Side-chain substitutions in a minibinder against response regulator Rcp1

The target is the response regulator Rcp1 from Rhodopirellula's relative Rubripirellula amarantea, and the sequence used may be a single domain of it. The binder is a helical miniprotein of 94 residues.

Target sequence: MHPEQANLEKPIRCVMLVDDDSTDNFLHTRLLNRSGIVDEILVFEDAEAALDYLRAPVKQVDLICLDINMPRMTGLEFVNEFEGFWDPSQKKPLIVILTTSVEPSAIELTKKVPRLVAAEPKPLRLQLIETISKKYFRSDEIV

Starting binder: SEEELIKQFKALLPKVKILLGILEFVIKAKKKAGVLSKKQFKSYMDKYNKYKMVYESLDDILNNNDLKDPKEIVAIAKSLIKELEKLIKEVKAQ

Folding the sequences together gives this model.
Amino acid sequence: MHPEQANLEKPIRCVMLVDDDSTDNFLHTRLLNRSGIVDEILVFEDAEAALDYLRAPVKQVDLICLDINMPRMTGLEFVNEFEGFWDPSQKKPLIVILTTSVEPSAIELTKKVPRLVAAEPKPLRLQLIETISKKYFRSDEIV
Amino acid sequence: SEEELIKQFKALLPKVKILLGILEFVIKAKKKAGVLSKKQFKSYMDKYNKYKMVYESLDDILNNNDLKDPKEIVAIAKSLIKELEKLIKEVKAQ
């Protein structure tokens, strides 16, 4: 009746990290791997490459962790571009903005973009991923 | 060679630790000297804390013998050293 953890599936199958800083990506990848909540992690240091992937994804992305301050494309520009091409027939990724300092403009953006569910300071915290997992990625089945 | 990468990684970590100590000292010395605004001090300390977390993760990898990708680990350690040296120089120039 209570199989050991063998029948539990990870609630978030694919997280995309979009951040030009390799040390941030290293920290966040380690945190996500240790959480046991995420199956696979895609890392993009270039925002345009991440958008190109999202236009024709090989894997369905469930959550995007997006740095708002990137040299060639801001996180706002990323969100606007993403919103413009996403096929509404496909399950849309959630977005979390990560920033060194959470500005009021980032908070206001979360109120205007439905799939942008948080704006948080770096580093990414385990409790944020746990909260998102419980709120948006609940599994009703036991394999 | 994987063995050489692991040896290189083990040599890089003590340097990271030393540079973190220098960085913390320089930031706090400049704050005490009155040359950093509250915003500058917070910005530098936030960067220090991030780099300390990277170091602690690298140290944890070594201590748990979790060296799945030694090439990546060496690259991160080298990048961290470069970033720490750059930031130390920047803070000293304030």
């Amino acid at each position: 009746m209570h199989p050991e953890q063998a029948n539990l599936e990870k609630p978030i199958r694919c997280v995309m990290l979009v951040d030009d800083d390799s040390t941030d990506n290293f920290l966040h990848t380690r945190l996500l791997n240790r959480s046991g909540i995420v199956d696979e992690i895609l890392v993009f240091e270039d925002a345009e490459a991440a958008l190109d992937y999202l236009r024709a994804p090989v894997k369905q992305v469930d959550l995007i962790c997006l740095d708002i301050n990137m040299p060639r494309m801001t996180g706002l520009e990323f969100v606007n571009e993403f919103e413009g091409f996403w096929d509404p027939s496909q399950k849309k990724p959630l977005i979390v903005i990560l920033t060194t300092s959470v500005e009021p403009s980032a908070i206001e953006l979360t109120k205007k973009v439905p799939r942008l569910v948080a704006a948080e300071p770096k580093p990414l915290r385990l409790q944020l991923i746990e909260t998102i997992s419980k709120k948006y990625f609940r599994s009703d089945e036991i394999v | 060679s994987e063995e050489e990468l692991i040896k290189q990684f083990k040599a890089l970590l003590p340097k990271v630790k030393i540079l973190l100590g220098i960085l913390e000292f320089v930031i706090k010395a400049k704050k005490k000297a009155g040359v950093l605004s509250k915003k500058q001090f917070k910005s530098y300390m936030d960067k220090y804390n991030k780099y300390k977390m990277v170091y602690e993760s690298l140290d944890d990898i070594l201590n748990n013998n979790d060296l799945k990708d030694p090439k990546e680990i060496v690259a991160i350690a080298k990048s961290l050293i470069k970033e720490l040296e750059k930031l130390i120089k920047e803070v000293k120039a304030q």

The site centres on a target helix carrying Ser22, Thr23, Asp24, Phe26, Leu27 and Arg30, with Asp21 and Pro123 on nearby loops. It has a hydrophobic middle, Phe26 and Leu27, with acidic residues at one end and arginine at the other. The starting binder meets it with its second helix and with Ile76 from its third.

All structures and binding effects here are computed predictions, not experimental measurements. Every substitution is in the binder, and each mutant is built on and compared with the running best, initially the starting design.

1. Asparagine in place of Lys50 and tryptophan in place of Ile61, both on helix 2, with tyrosine in place of Ile76 on helix 3, score far below the running best. The model cannot place this mutant reliably. Lys50 had paired with the target's Asp21 and Asp24, and both isoleucines had rested against its Phe26. A charge is removed and two bulky rings are added at once, so the blame cannot be divided.

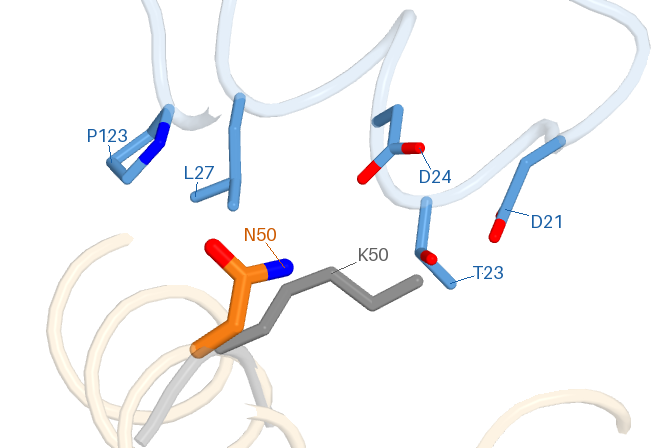
Asparagine in place of Lys50, overlaid on the earlier pose near target Asp21, Thr23 and Asp24, with the old side chain gray, the new one orange and target residues blue. Dashes in these pictures mark polar contacts in a single prediction; the description keeps to bonds found in a majority of the models.

2. Lysine in place of Met53, on helix 2, is predicted to be harmless but no help. Methionine touches the target's Leu27 and Pro123, while lysine keeps only Leu27. Its long carbon stem probably stands in for part of the methionine. The starting design stays.

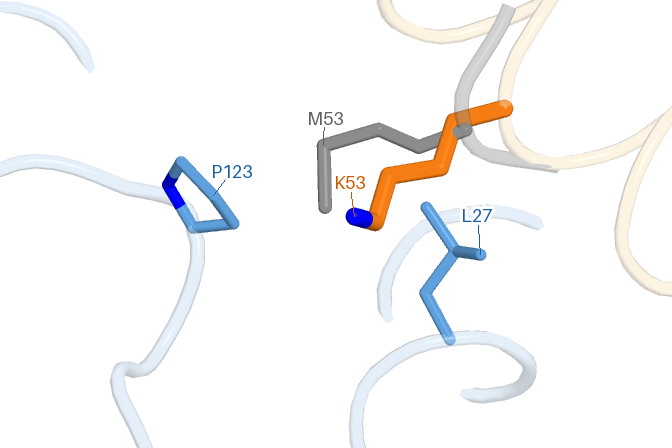
Lysine in place of Met53, with target Leu27 and Pro123.

3. With arginine in place of Lys50 and leucine in place of Val54, both on helix 2, the mutant is less likely to bind, by the model. Arginine keeps the salt bridges to target Asp21 and Asp24 but drops the hydrogen bond to Thr23. Leucine trades target Leu27 for Thr23 while staying on Phe26. Binder Asp66 gains a salt bridge to target Arg30, but Ser57 leaves target Phe26 and Ile76 leaves target Ser22, suggesting a disturbed fit.

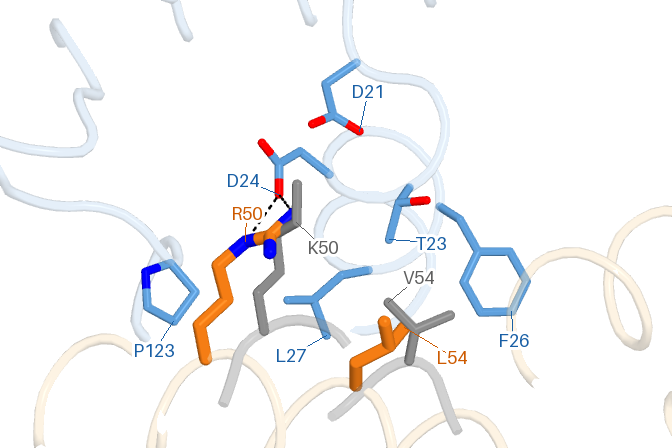
Arginine in place of Lys50 and leucine in place of Val54, with target Asp21, Asp24, Phe26 and Leu27.

4. Tyrosine in place of Ile76, this time alone, is predicted to be very harmful. Isoleucine fits against the target's Ser22 and Phe26, whereas tyrosine leaves no dependable pose, perhaps because the ring has no room. This substitution could by itself account for mutant 1, which therefore says little about positions 50 and 61.

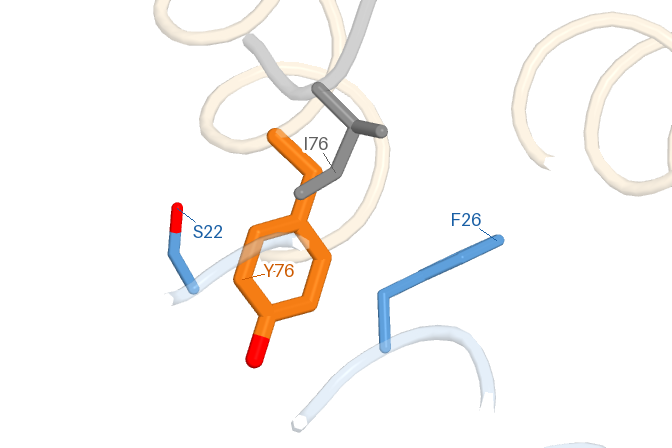
Tyrosine in place of Ile76, with target Ser22 and Phe26.

5. Aspartate in place of Lys50 and glutamine in place of Ile76 together score below the running best. The binder docks differently: Asp50 lies against target Leu27, and Gln76 contacts and hydrogen-bonds to target Arg30. Repulsion from the target's Asp21 and Asp24, the loss of a hydrophobic partner for its Phe26, or both could explain the move.

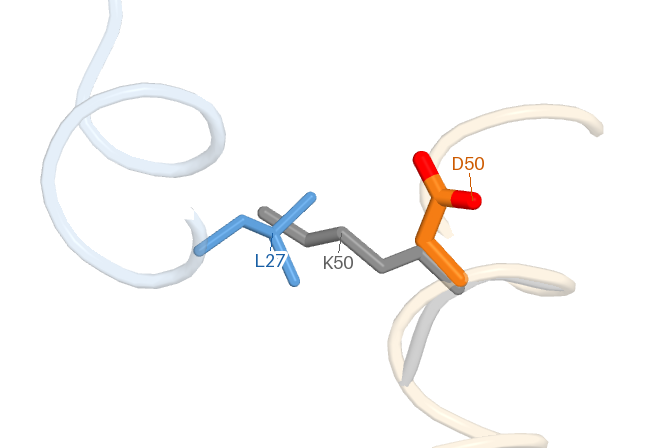
Aspartate in place of Lys50 beside target Leu27, with the old binder overlaid on the new pose.

6. Glutamine in place of Asp60 on helix 2, combined with valine in place of Ile76, is predicted to be harmful. The salt bridge to target Arg30 goes, and the neutral glutamine only grazes Arg30 and Arg34. Valine, one carbon shorter than isoleucine, still reaches target Phe26 but no longer Ser22. Either loss may matter.

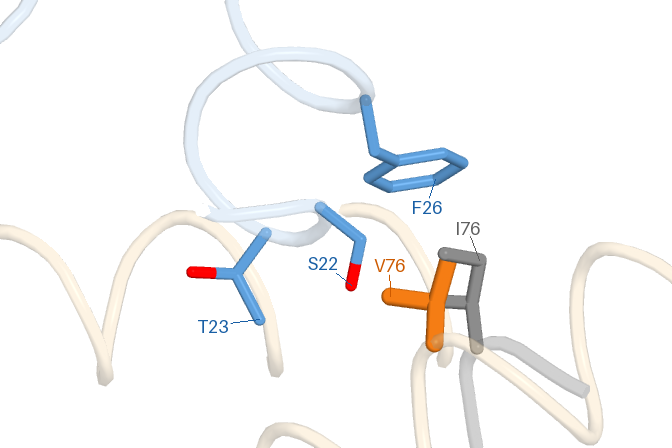
Valine in place of Ile76, with target Ser22, Thr23 and Phe26.

7. Leucine in place of Val54 and leucine in place of Ile73, on helix 3, make a mutant that is less likely to bind, by the model. Leu54 gives up target Phe26 for Thr23 and keeps Leu27. Binder Leu73 and Glu72 now reach Phe26, but Ser57 and Ile76 lose the same contacts as in mutant 3. Both mutants carry Leu54, which hints that the longer side chain displaces its neighbours.

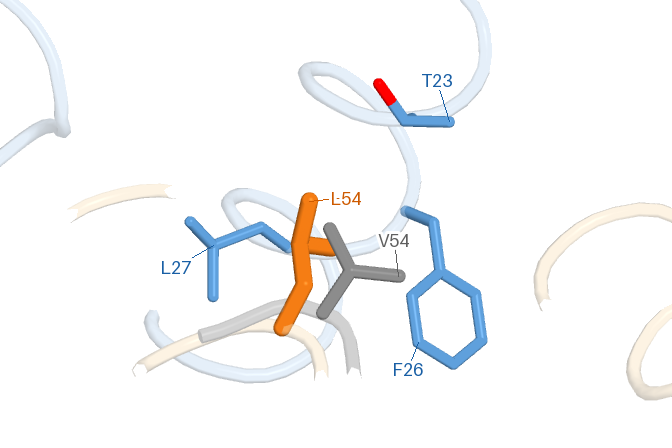
Leucine in place of Val54, with target Thr23, Phe26 and Leu27.

8. Alanine in place of Val54 and threonine in place of Leu58, both on helix 2, score about level with the running best, which is kept. Alanine retains target Leu27 but falls short of Phe26. Threonine still touches Phe26, and binder Lys50 settles against target Thr23. Smaller side chains appear to be tolerated here, at least as a pair.

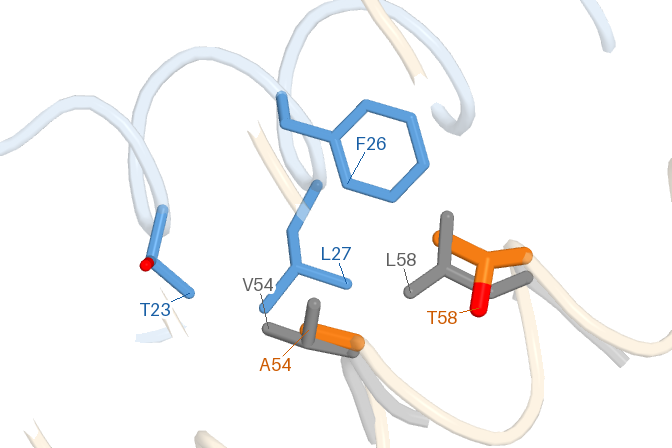
Alanine in place of Val54 and threonine in place of Leu58, with target Thr23, Phe26 and Leu27.

9. With serine in place of Ile76, the mutant is much less likely to bind, by the model. No trustworthy complex emerges. Serine is probably too small and polar to cover the target's Ser22 and Phe26. Since tyrosine also does badly, the position seems to need a mid-sized hydrophobic side chain.

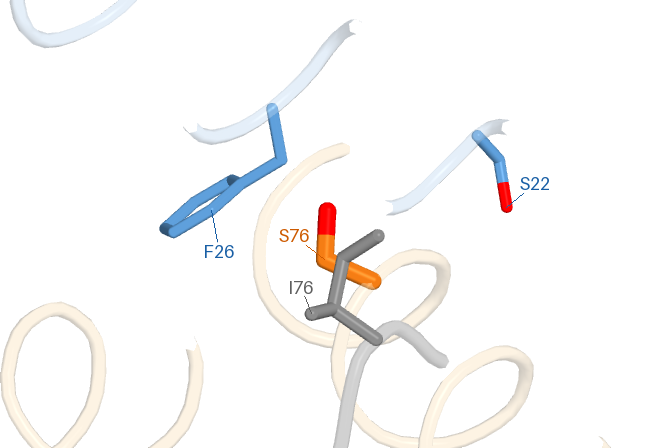
Serine in place of Ile76, with target Ser22 and Phe26.

10. Isoleucine in place of Val54, with asparagine in place of Ser79 on helix 3, scores below the running best. Ile54 shifts from target Phe26 to Thr23 while holding Leu27, and Asn79 is as marginal to the interface as serine was. Binder Lys50, Asp66 and Ile76 gain contacts with target Pro123, Arg30 and Thr23 respectively, to no net benefit. Extra bulk at 54 is again a suspect, though it is not isolated.

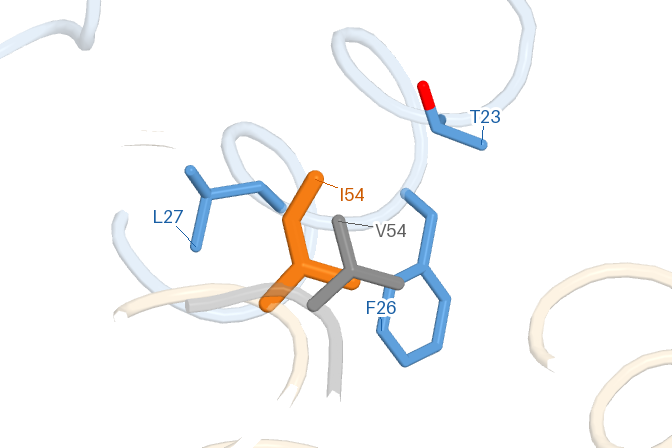
Isoleucine in place of Val54, with target Thr23, Phe26 and Leu27.

11. Arginine in place of Leu58, glutamate in place of the loop residue Asp66, and leucine in place of Ile73 are together predicted to be harmful. Glu66 forms a new salt bridge with target Arg30 and touches Arg34, and binder Lys50 and Tyr51 gain contact around target Thr23. However, Arg58 and Ser57 both lose target Phe26, and Leu73 makes no lasting contact. Uncovering that ring plausibly costs more than the new charge pair returns.

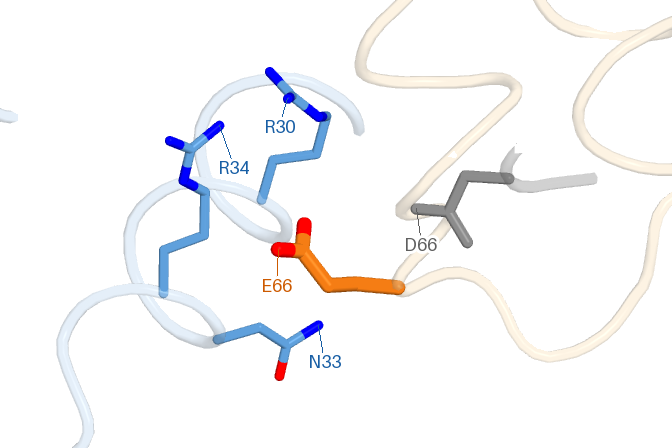
Glutamate in place of Asp66 near target Arg30, Asn33 and Arg34, with the old binder overlaid on the new pose.

12. Glutamine in place of Tyr51, on helix 2, leaves the score essentially unchanged. The tyrosine only brushes target Thr23 and the glutamine has no consistent partner, so little seems to be at stake. The starting design remains the running best.

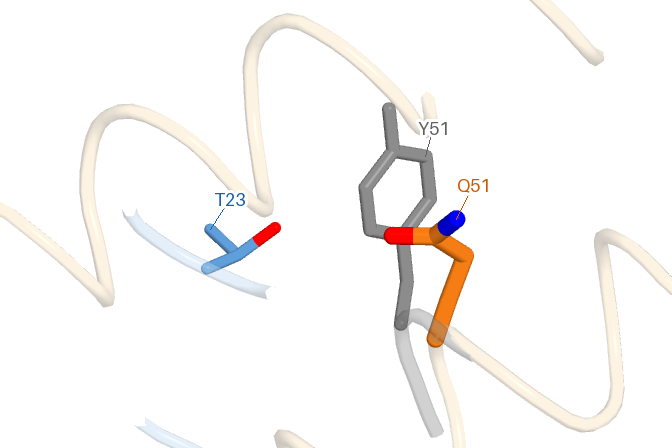
Glutamine in place of Tyr51, with target Thr23.

13. Tyrosine in place of Lys50 scores above the running best and is carried forward. Lysine's salt bridges to target Asp21 and Asp24 go, as does its hydrogen bond to Thr23. Tyrosine instead hydrogen-bonds to the side chain and backbone of Asp24 and lies against target Leu27, Lys122 and Pro123. Binder Val54 and Ile76 also pick up target Thr23. Exposed salt bridges compete with water and often contribute little, so a ring that buries surface while still satisfying Asp24 is probably the better match.

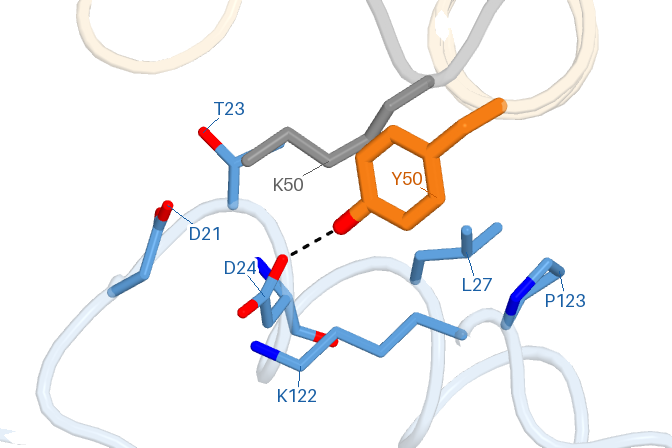
Tyrosine in place of Lys50, with target Asp24, Leu27, Lys122 and Pro123.

14. Asparagine in place of Ser57 on helix 2, together with isoleucine in place of Ser79, is predicted to be helpful. Serine at 57 touched only target Phe26, while asparagine also reaches Leu27 and Arg30 and hydrogen-bonds to the arginine. Ile79 turns a glancing contact with target Thr23 into proper packing. Binder Tyr50 gains a hydrogen bond to Thr23 as Val54 lets go of it. Both substitutions seem to fill space that serine left open, and both join the running best, with their shares unknown.

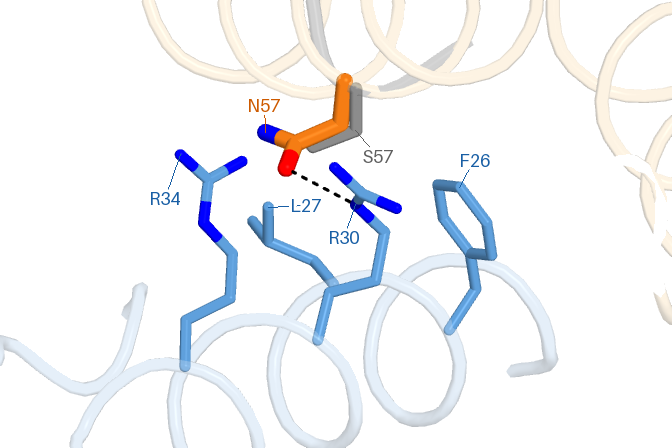
Asparagine in place of Ser57, with target Phe26, Leu27, Arg30 and Arg34.

15. Glutamate in place of Asp60, plus tyrosine in place of Glu72 and glutamine in place of Glu83 on helix 3, gives a mutant more likely to bind, by the model. Glu60 keeps the salt bridges to target Arg30 and Arg34 that aspartate makes in the running best. Tyr72 packs against target Phe26, which glutamate hardly reached. Gln83 hydrogen-bonds to target Asp21 and Thr23, where glutamate had no steady partner and may have been repelled by the aspartate. Binder Tyr50 loses its hydrogen bonds to target Thr23 and the Asp24 backbone, and Ile76 leaves Thr23. All three substitutions are kept, and none can be credited alone.

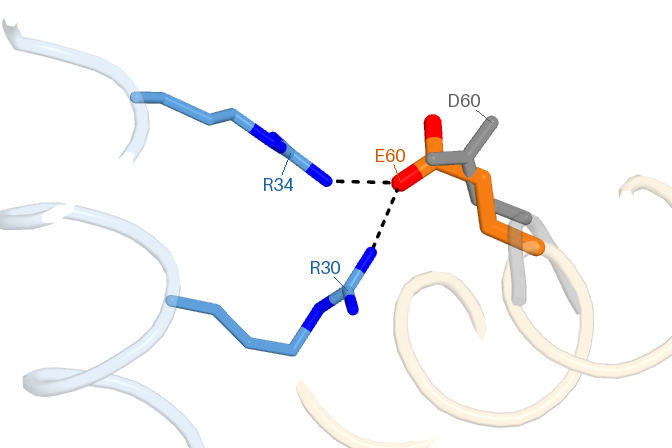
Glutamate in place of Asp60, with target Arg30 and Arg34.

16. Serine in place of Asp66 and valine in place of Tyr72 score far below the running best. The model no longer settles on a pose. Tyr72 had covered target Phe26, while Asp66 had no stable contact, making the lost ring the more obvious suspect. Earlier designs dock without that ring, though, and Asp66 could matter to the binder's own loop.

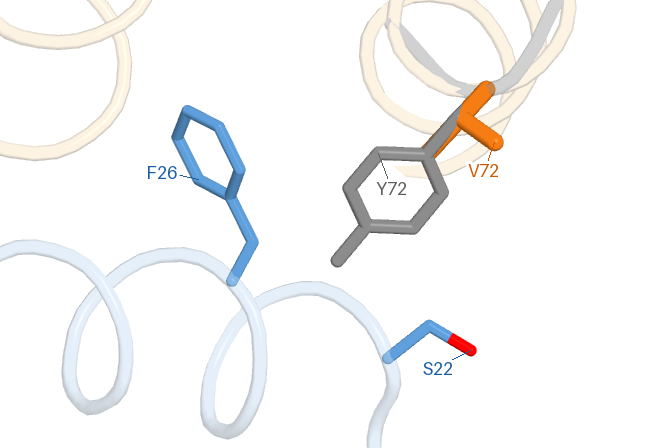
Valine in place of Tyr72, overlaid on the earlier pose near target Ser22 and Phe26.

17. Histidine in place of Val54 is predicted to be strongly harmful. Valine sits against the target's Phe26 and Leu27, and with histidine the placement becomes uncertain. A larger, polar ring likely suits this snug hydrophobic spot poorly. That agrees with the drops in mutants carrying leucine or isoleucine here, and with the tolerance of alanine.

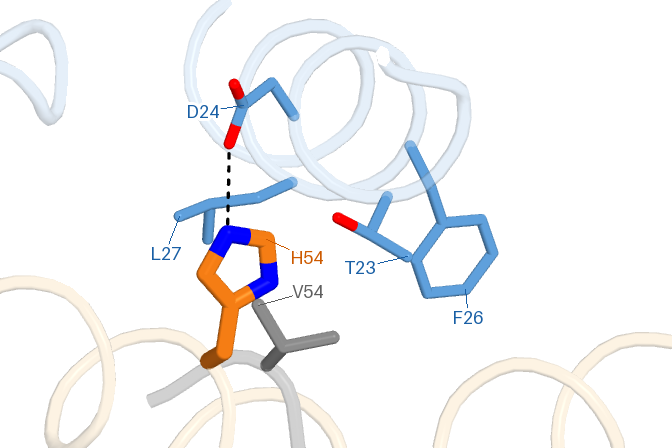
Histidine in place of Val54, with target Thr23, Asp24, Phe26 and Leu27.

18. Tyrosine in place of Leu58 makes the binder far less likely to bind, by the model. Leucine's contact with target Phe26 gives way to no reliable docking at all. Threonine was tolerated here and arginine was part of a weaker-scoring mutant, so the position probably lacks room for large side chains.

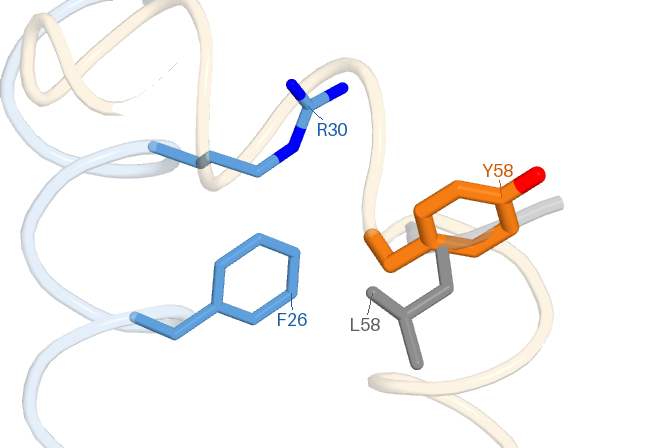
Tyrosine in place of Leu58, overlaid on the earlier pose near target Phe26 and Arg30.

19. Valine in place of Asn57 and histidine in place of Ile79 score far below the running best. Valine touches target Phe26 and Leu27 but cannot make the hydrogen bonds that asparagine now has with Arg30 and Arg34. His79 swaps packing on target Thr23 for a hydrogen bond to Asp21. Binder Glu60 loses its salt bridge to Arg30, and Gln83 its packing on Thr23. New contacts from binder Asp66 to Arg30 and Ile73 to Phe26 do not appear to compensate for disruption at both ends of the site.

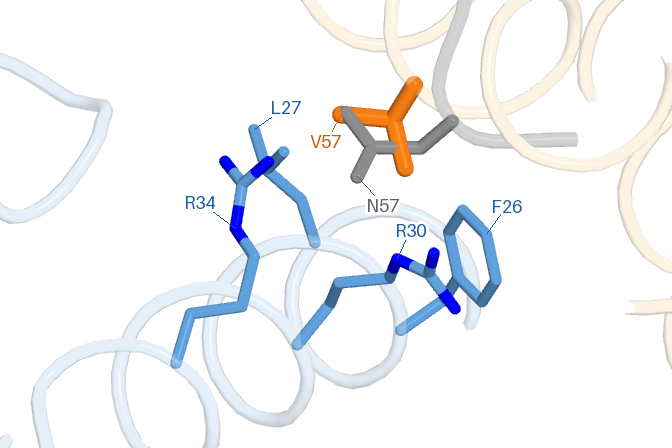
Valine in place of Asn57, with target Phe26, Leu27, Arg30 and Arg34.

The best design overall is mutant 15, which carries Tyr50, Asn57, Glu60, Tyr72, Ile79 and Gln83. It scores far above the starting design, and its interface is predicted with confidence.

Final binder: SEEELIKQFKALLPKVKILLGILEFVIKAKKKAGVLSKKQFKSYMDKYNYYKMVYENLDEILNNNDLKDPKYIVAIAKILIKQLEKLIKEVKAQ

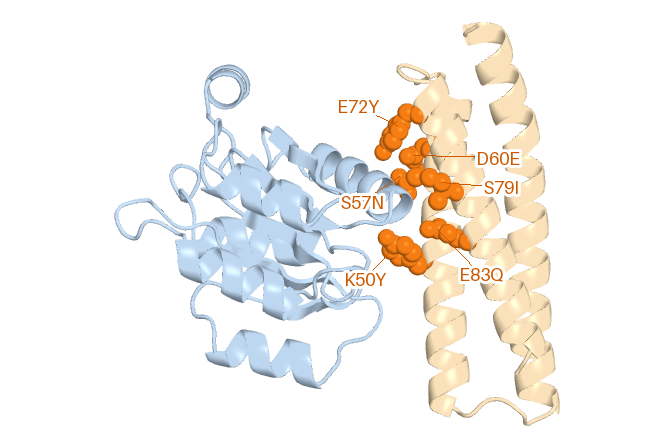
The whole final complex, with the target pale blue, the binder pale orange and the side chains that differ from the start as orange spheres.

The predictions favor a close hydrophobic fit around the target's Phe26 and Leu27, supplied by binder Met53, Val54, Leu58, Ile61, Tyr72 and Ile76. Position 76 is demanding and does best with isoleucine, while 54 and 58 want compact side chains. Position 53 also accepts lysine, and 51 appears to contribute little.

Around that centre, the model favors tyrosine at binder position 50, hydrogen-bonding to target Asp24 and packing against Leu27, Lys122 and Pro123. The target's Arg30 and Arg34 are best met by a hydrogen-bonding amide at 57 and an acid at 60. At the other end, a hydrophobic side chain at 79 covers target Thr23, and a neutral amide at 83 bonds to Asp21 and Thr23. The preferences at 57, 60, 72, 79 and 83 come from combined substitutions and are less certain.

The predictions argue against aromatic rings at 54, 58 or 76, a small polar residue at 76, and adding peripheral salt bridges at the expense of the fit around the target's Phe26.